Student: How does a nanobody grip a surface that mixes exposed hydrophobic side chains with many acidic ones and a few basic ones? That is the problem at this site on a DUF1488 domain-containing protein from Gammaproteobacteria.

The target sequence is: MEFEDAASWDDKFSGVKFAAKAAGKRYIFAVSRSALIDFFQTADTKEQAFLNFEENRSRFERLATRRVVEEKLPHDDGPIVITYLICIEYQL

The starting nanobody, numbered sequentially rather than by an antibody scheme, is: QLQLVESGGGLVQAGGSMRLSCAASGSISGKVMGWHRQAPGKQRELVAAIKGGRTFYDDSVKGRFTISRDNTKNTVYLQMNSLKVEDTAVYYCARLDASSGGADYWGQGTQVTVSS

Here is the predicted structure of the unmutated complex.
Amino acid sequence: MEFEDAASWDDKFSGVKFAAKAAGKRYIFAVSRSALIDFFQTADTKEQAFLNFEENRSRFERLATRRVVEEKLPHDDGPIVITYLICIEYQL
Amino acid sequence: QLQLVESGGGLVQAGGSMRLSCAASGSISGKVMGWHRQAPGKQRELVAAIKGGRTFYDDSVKGRFTISRDNTKNTVYLQMNSLKVEDTAVYYCARLDASSGGADYWGQGTQVTVSS
């Protein structure tokens, strides 16, 4: 999968969105605030959540790839959510 | 000790554009640099960040603001397009550090005022 350089904070979701392309299809991923804060056990701020994402971006990209491949998730059914429990299950 | 100096702020009409600059006294290569803003009566909030070629935007400015950097000039930029009255704030340049939980160096700020 080819991941895009830009990421963003989504206030309604309360988390970080990022995207990748594969086989001409675009996948959107959303990492929840609980995944970013509770998994890494840091201060509960948007700024800290972003920094946790950016420092661990390659790990989130590998997890995102595994979810698409193993779960055969559709590219057009809204963002693929990465929660705290997903991080535990996939051994982030 | 890193010094950050913002410039380029001022008064602009809604729908207009403005470019902010942040000159750093030392190398910013490999560092996470960010723009924060503080509107009257609100807390300072991160609106954009950059590390290398990777960018990050708050949803409120996505598609309107563009962060960039010039490592040869040790300068970070914020291009602001389609400005809205709610973008009125003091804009601060910062270096971000995960071990600090946020910014460890701040600029003095530059005022951006968007009139309707």
């Amino acid at each position: 999968m080819e991941f895009e350089d830009a990421a963003s904070w989504d206030d309604k979701f309360s988390g970080v969105k990022f995207a990748a392309k594969a086989a001409g299809k675009r996948y959107i991923f959303a990492v929840s605030r609980s995944a970013l804060i509770d998994f890494f056990q840091t201060a509960d701020t948007k700024e800290q959540a972003f920094l946790n994402f950016e420092e661990n971006r390659s790990r989130f990209e590998r997890l995102a790839t595994r979810r698409v491949v193993e779960e055969k998730l559709p590219h057009d059914d809204g963002p693929i959510v990465i929660t705290y429990l997903i991080c535990i299950e996939y051994q982030l | 000790q890193l010094q950050l100096v913002e410039s380029g702020g001022g008064l602009v009409q809604a729908g207009g554009s403005m470019r902010l600059s942040c000159a750093a006294s030392g190398s910013i290569s490999g560092k996470v640099m960010g723009w924060h803003r503080q509107a009257p009566g609100k807390q300072r909030e991160l609106v954009a960040a950059i590390k290398g070629g990777r960018t990050f935007y708050d949803d409120s400015v996505k598609g309107r603001f563009t962060i960039s950097r010039d490592n040869t000039k040790n300068t970070v930029y914020l291009q602001m397009n389609s400005l809205k009255v709610e973008d009125t704030a003091v804009y601060y340049c910062a270096r971000l550090d995960a071990s600090s939980g946020g910014a460890d160096y701040w600029g003095q700020g530059t005022q951006v005022t968007v009139s309707s």

Tutor: The structures and effects on binding are all computed predictions, not measurements. In the starting design, our first reference, the binder's CDR2 pairs backbone to backbone with target D5, A7 and W9. Binder V32, L46, A49, F56 and L96 gather around target F50 on a helix.

Student: What about G101Y/A103R in CDR3? Binder G101 grazes target E47, Q48 and L51, and the backbone of A103 hydrogen bonds to that E47.

Tutor: This variant is expected to hurt. Neither new residue holds a steady contact, and binder L96 leaves target L51, although binder D59 gains target D11. The lost backbone bond may contribute, but neither change is isolated.

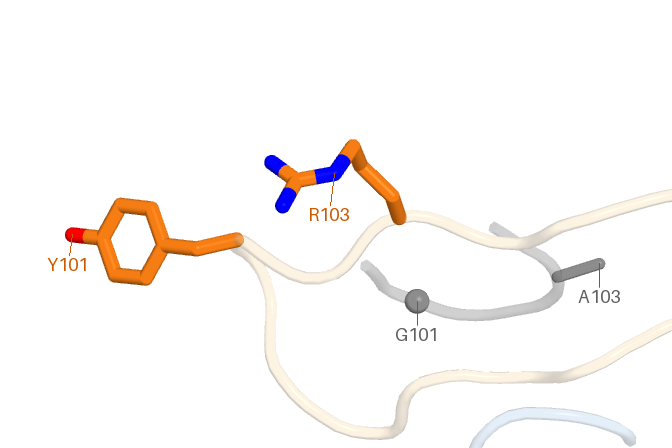
G101Y/A103R with the old binder laid onto the new pose, old side chains gray and new ones orange; target residues, blue in close-ups, are too distant to draw. The close-ups each come from a single predicted structure, whose polar contacts are dashed; the discussion ignores those that don't recur across predictions.

Student: And G101H alone, at that lightly touching glycine?

Tutor: It is also expected to hurt. The histidine gains a hydrogen bond to target Q48, so the contacts don't explain the decline.

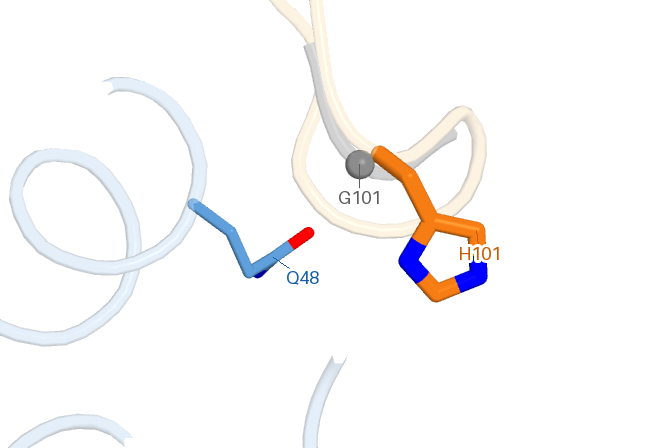
G101H beside target Q48.

Student: How does T55V/D58E fare? Binder T55 pairs with the backbone of target D5 and A7, while D58 forms a salt bridge with target K46, near target D11.

Tutor: Predicted binding stays about level. Backbone pairing and salt bridge persist, with valine now against target A6 and glutamate against target W9. Both changes probably preserve what matters, a strand-friendly shape and a negative charge. Neither is carried forward.

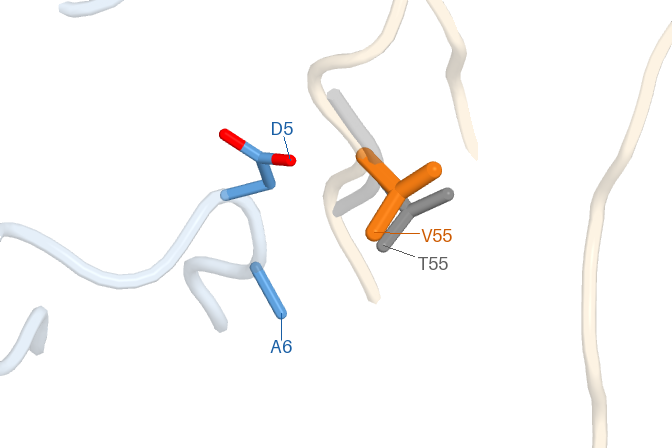
T55V with target D5 and A6.

Student: What of R54W/A98G? Binder R54 bridges to target E54 and lies against target R57; binder A98 brushes target Q48, L51 and E55.

Tutor: That is expected to hurt badly. No reliable binding pose emerges. Losing the charge pair is a plausible cause, though the glycine could also loosen CDR3.

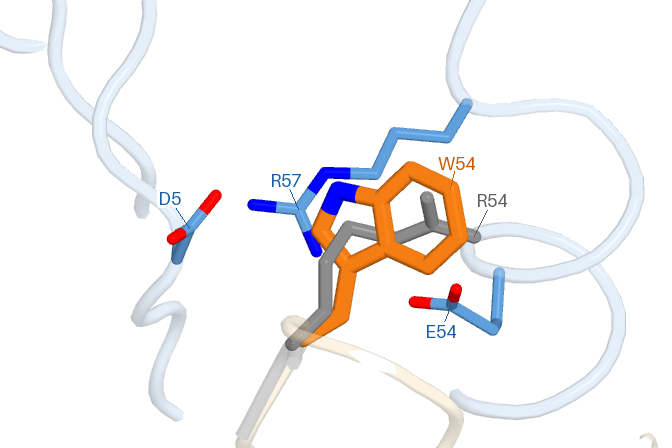
R54W laid onto the earlier design's pose, with target D5, E54 and R57.

Student: And K51R/G101Y? Binder K51 rests against target E54, and G101 only skims the helix.

Tutor: Little difference is expected, so the reference stays. Arginine adds a salt bridge to target E55 and tyrosine meets target Q48, but binder A103 loses its bond to target E47. The gains and loss may cancel.

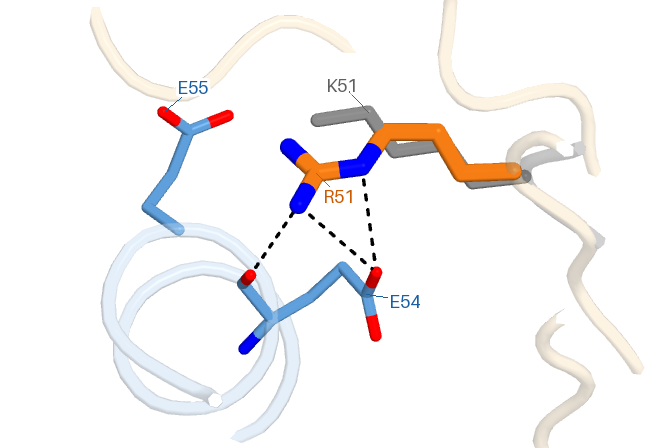
K51R with target E54 and E55.

Student: What does G53S/A98L do? Binder G53 hardly reaches target D5, and A98 has only its glancing helix contacts.

Tutor: It is predicted to be roughly neutral and isn't kept. Serine remains marginal, while leucine settles against target L51 and E55. Extra contact at this edge apparently adds little.

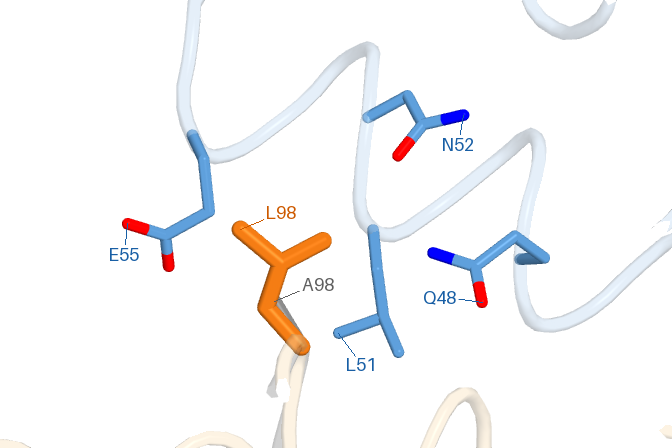
A98L among target Q48, L51, N52 and E55.

Student: How about D58K/D97I? Binder D58 pairs with target K46, and D97 just grazes target L51.

Tutor: The pair is expected to hurt severely, leaving no trustworthy pose. Lysine would put a positive charge beside target K46, which suggests repulsion, but the change at 97 may share the blame.

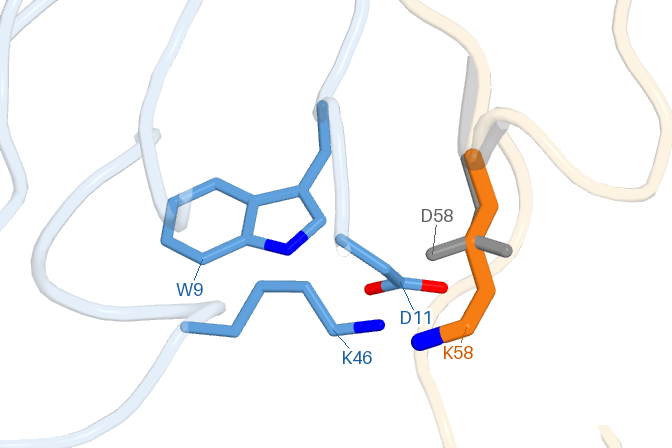
D58K laid onto the earlier design's pose, with target W9, D11 and K46.

Student: And G102R, where the glycine lightly touches target E47 and L51?

Tutor: This change is expected to hurt. The arginine finds no stable partner, binder R54 loses its salt bridge to target E54, and binder T55 its backbone bond to target D5. Bulk here seems to shift the wider interface.

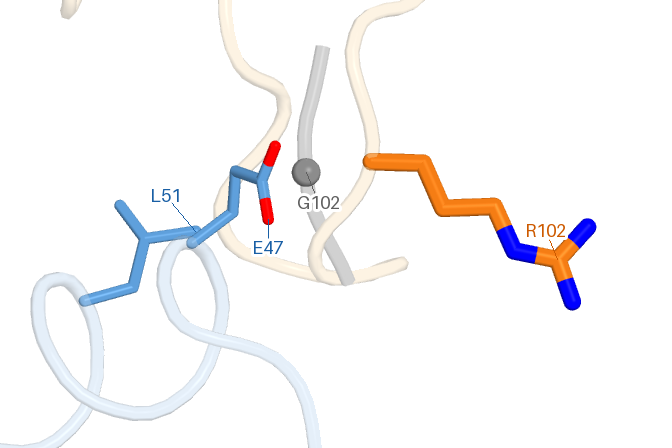
G102R near target E47 and L51.

Student: What about K51S/Y57L? Binder K51 leans on target E54, and Y57 pairs with the backbone of target A7 and W9.

Tutor: This variant is expected to help, and it becomes the reference. Serine hydrogen bonds to target E54, leucine keeps the backbone pairing, and binder E45 and L46 gain bonds to target K46. Smaller side chains may let the binder seat better, though neither change can take the credit alone.

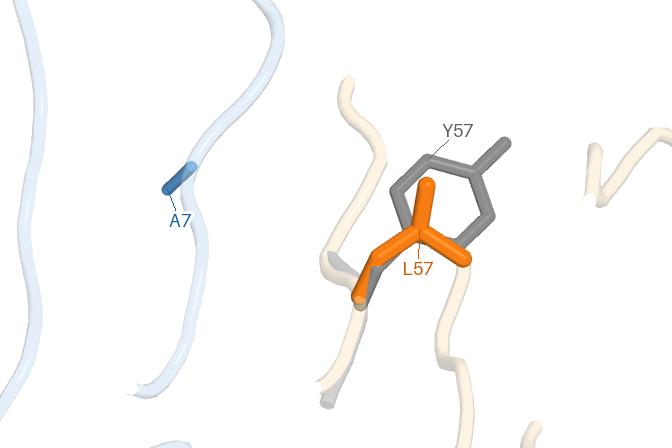
Y57L beside target A7.

Student: From there, what does R54D/D58V do? Binder R54 touches target D5 and R57 and bridges to target E54; binder D58 bridges to target K46.

Tutor: It is expected to hurt greatly, and the binder can't be placed with confidence. Neither original salt bridge is possible, and the new aspartate would face target acids, a likely source of repulsion.

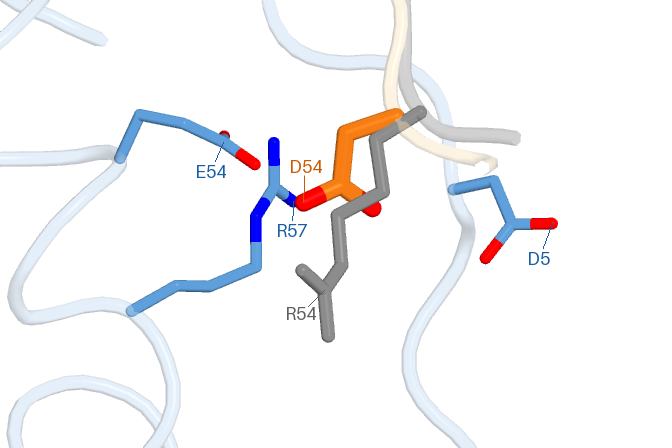
R54D laid onto the earlier design's pose, with target D5, E54 and R57.

Student: And D97R alone? That aspartate scarcely meets target L51.

Tutor: That too is expected to hurt badly. Arginine touches just as faintly, and binder L46 loses its backbone bond to target K46. The contacts hardly explain so large an effect; perhaps D97 supports the shape of CDR3.

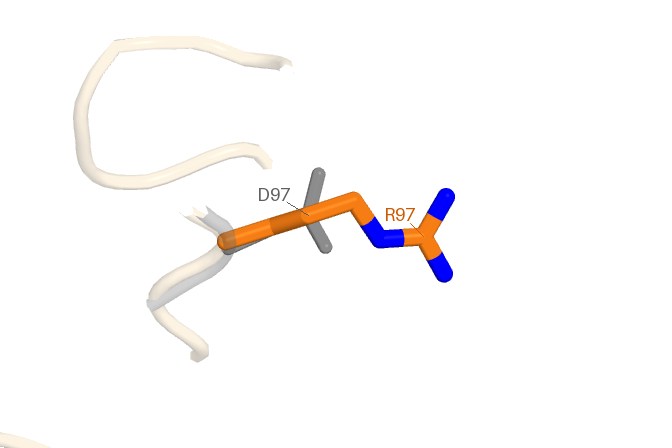
D97R, with no target residue near enough to draw.

Student: What of A98S/G101Q? Both old residues skim target Q48 and L51, with A98 also near target E55.

Tutor: No real shift in binding is predicted, and the reference stands. Serine hydrogen bonds to target E55 and glutamine reaches target A43. Such peripheral contacts may barely repay the cost of displacing water.

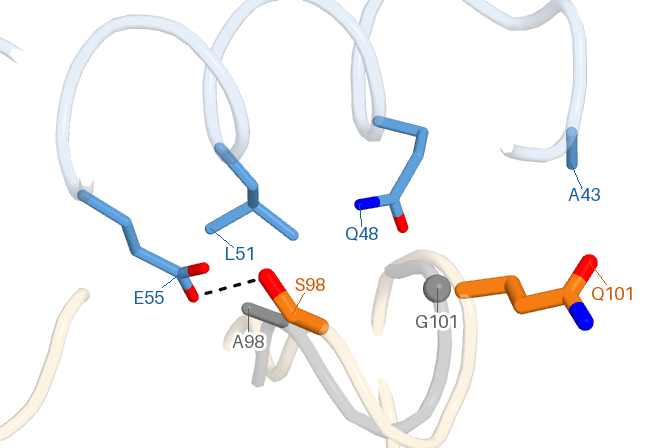
A98S/G101Q with target A43, Q48, L51 and E55.

Student: And R54Q/D97T? Binder R54 has its salt bridge to target E54, and D97 its faint contact with target L51.

Tutor: The variant is expected to hurt severely, with no dependable pose. Glutamine is polar but uncharged, so it probably cannot replace the salt bridge. Position 97 is sensitive on its own, though, so either change could be responsible.

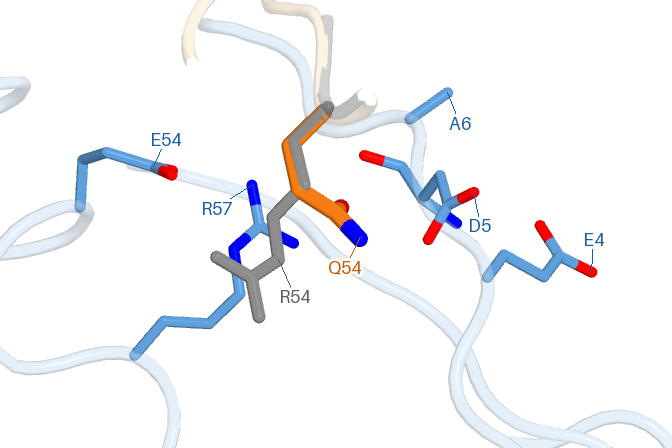
R54Q laid onto the earlier design's pose, with target D5, E54 and R57.

Student: How does S51K/G102R fare? Binder S51 hydrogen bonds to target E54, and G102 brushes target E47 and L51.

Tutor: Together they are expected to hurt a great deal. Lysine bridges to target E55, but arginine again lacks a steady partner and binder T55 again loses its bond to target D5. That echoes G102R alone, so the lysine's share is uncertain.

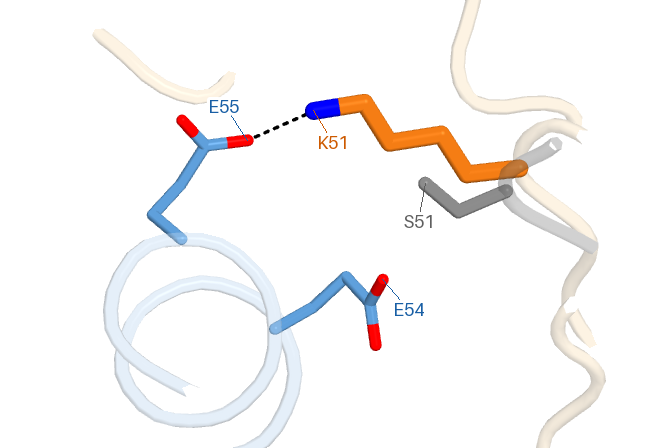
S51K with target E54 and E55.

Student: What about L57Y/G101P? Binder L57 pairs with the backbone of target A7 and W9, while G101 grazes target T45, E47, Q48 and L51.

Tutor: This one is expected to hurt badly. Tyrosine keeps the pairing, proline makes no lasting contact, and binder L46 loses its backbone bond to target K46. Proline may constrain CDR3, or tyrosine may undo part of the earlier gain; the two can't be separated.

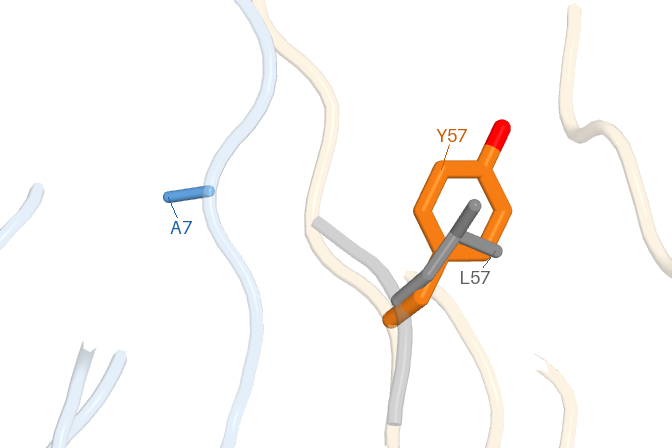
L57Y beside target A7.

Student: And L96W? That CDR3 leucine lies against target F50 and L51.

Tutor: It is expected to help and becomes the new reference. Tryptophan keeps both contacts and also reaches target E47. The broader ring probably covers this hydrophobic patch more fully, enough to outweigh binder V32 easing off target F50 and binder E45 and L46 losing their bonds to target K46.

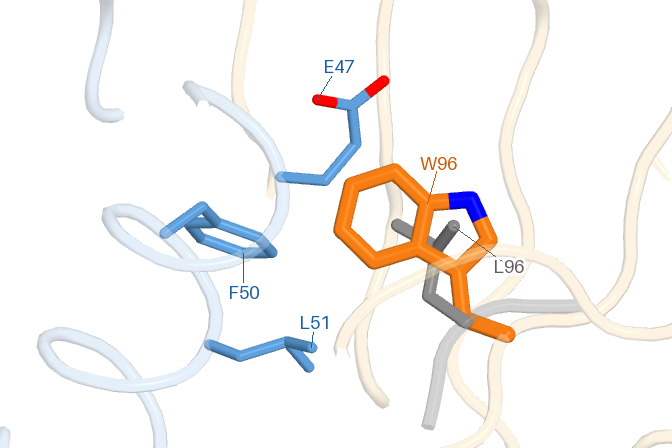
L96W with target E47, F50 and L51.

Student: What does V32A/D58S do? Binder V32 now only brushes target F50 and L51, and D58 still bridges to target K46.

Tutor: It is expected to hurt greatly, and no convincing pose remains. Every variant that removes the negative charge at 58 fares this way, while glutamate is tolerated, which suggests the salt bridge matters. Each carries a second change, however, so that remains an inference.

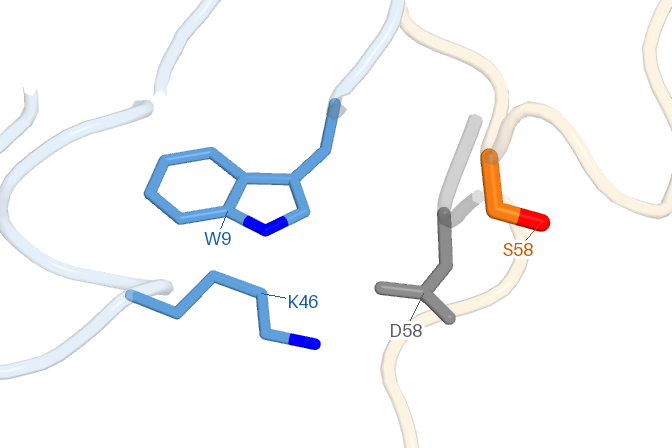
D58S with target W9 and K46.

Student: And R54W by itself? Binder R54 now bridges to both target D5 and E54, and rests against target R57.

Tutor: Even alone, it is expected to hurt severely, leaving the binder without a reliable placement. This isolates position 54: a large neutral ring apparently cannot stand in for a flexible, positive side chain between two acids.

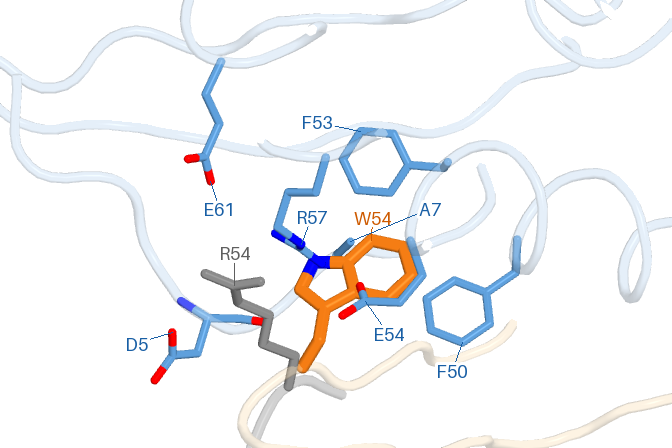
R54W laid onto the earlier design's pose, with target residues including D5, F50, E54 and R57.

Student: Which design comes out best overall?

Tutor: The one carrying K51S/Y57L/L96W, which has a confidently modelled interface and is predicted to bind far better than the start.

Its sequence is: QLQLVESGGGLVQAGGSMRLSCAASGSISGKVMGWHRQAPGKQRELVAAISGGRTFLDDSVKGRFTISRDNTKNTVYLQMNSLKVEDTAVYYCARWDASSGGADYWGQGTQVTVSS

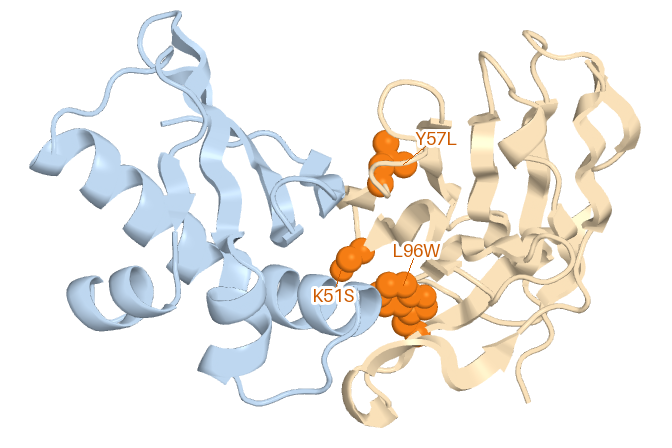
The whole final complex, target pale blue and binder pale orange, with the side chains changed by K51S/Y57L/L96W as orange spheres.

Student: So what does this target want from a binder?

Tutor: The predictions favor backbone pairing from binder 55, 57 and 59 to target D5, A7 and W9, with binder F56 lying between that strand and target F50. They favor a broad aromatic at binder 96 over target E47, F50 and L51, and serine at 51 together with leucine at 57. On either side they favor matched charges: arginine at binder 54 for target D5 and E54, and probably an acid at binder 58 for target K46.

They argue against removing those charges, replacing binder D97 despite its slight contact, or putting arginine at 102. Larger residues at binder 98 and 101 bring no predicted gain in these variants, even when they add contacts.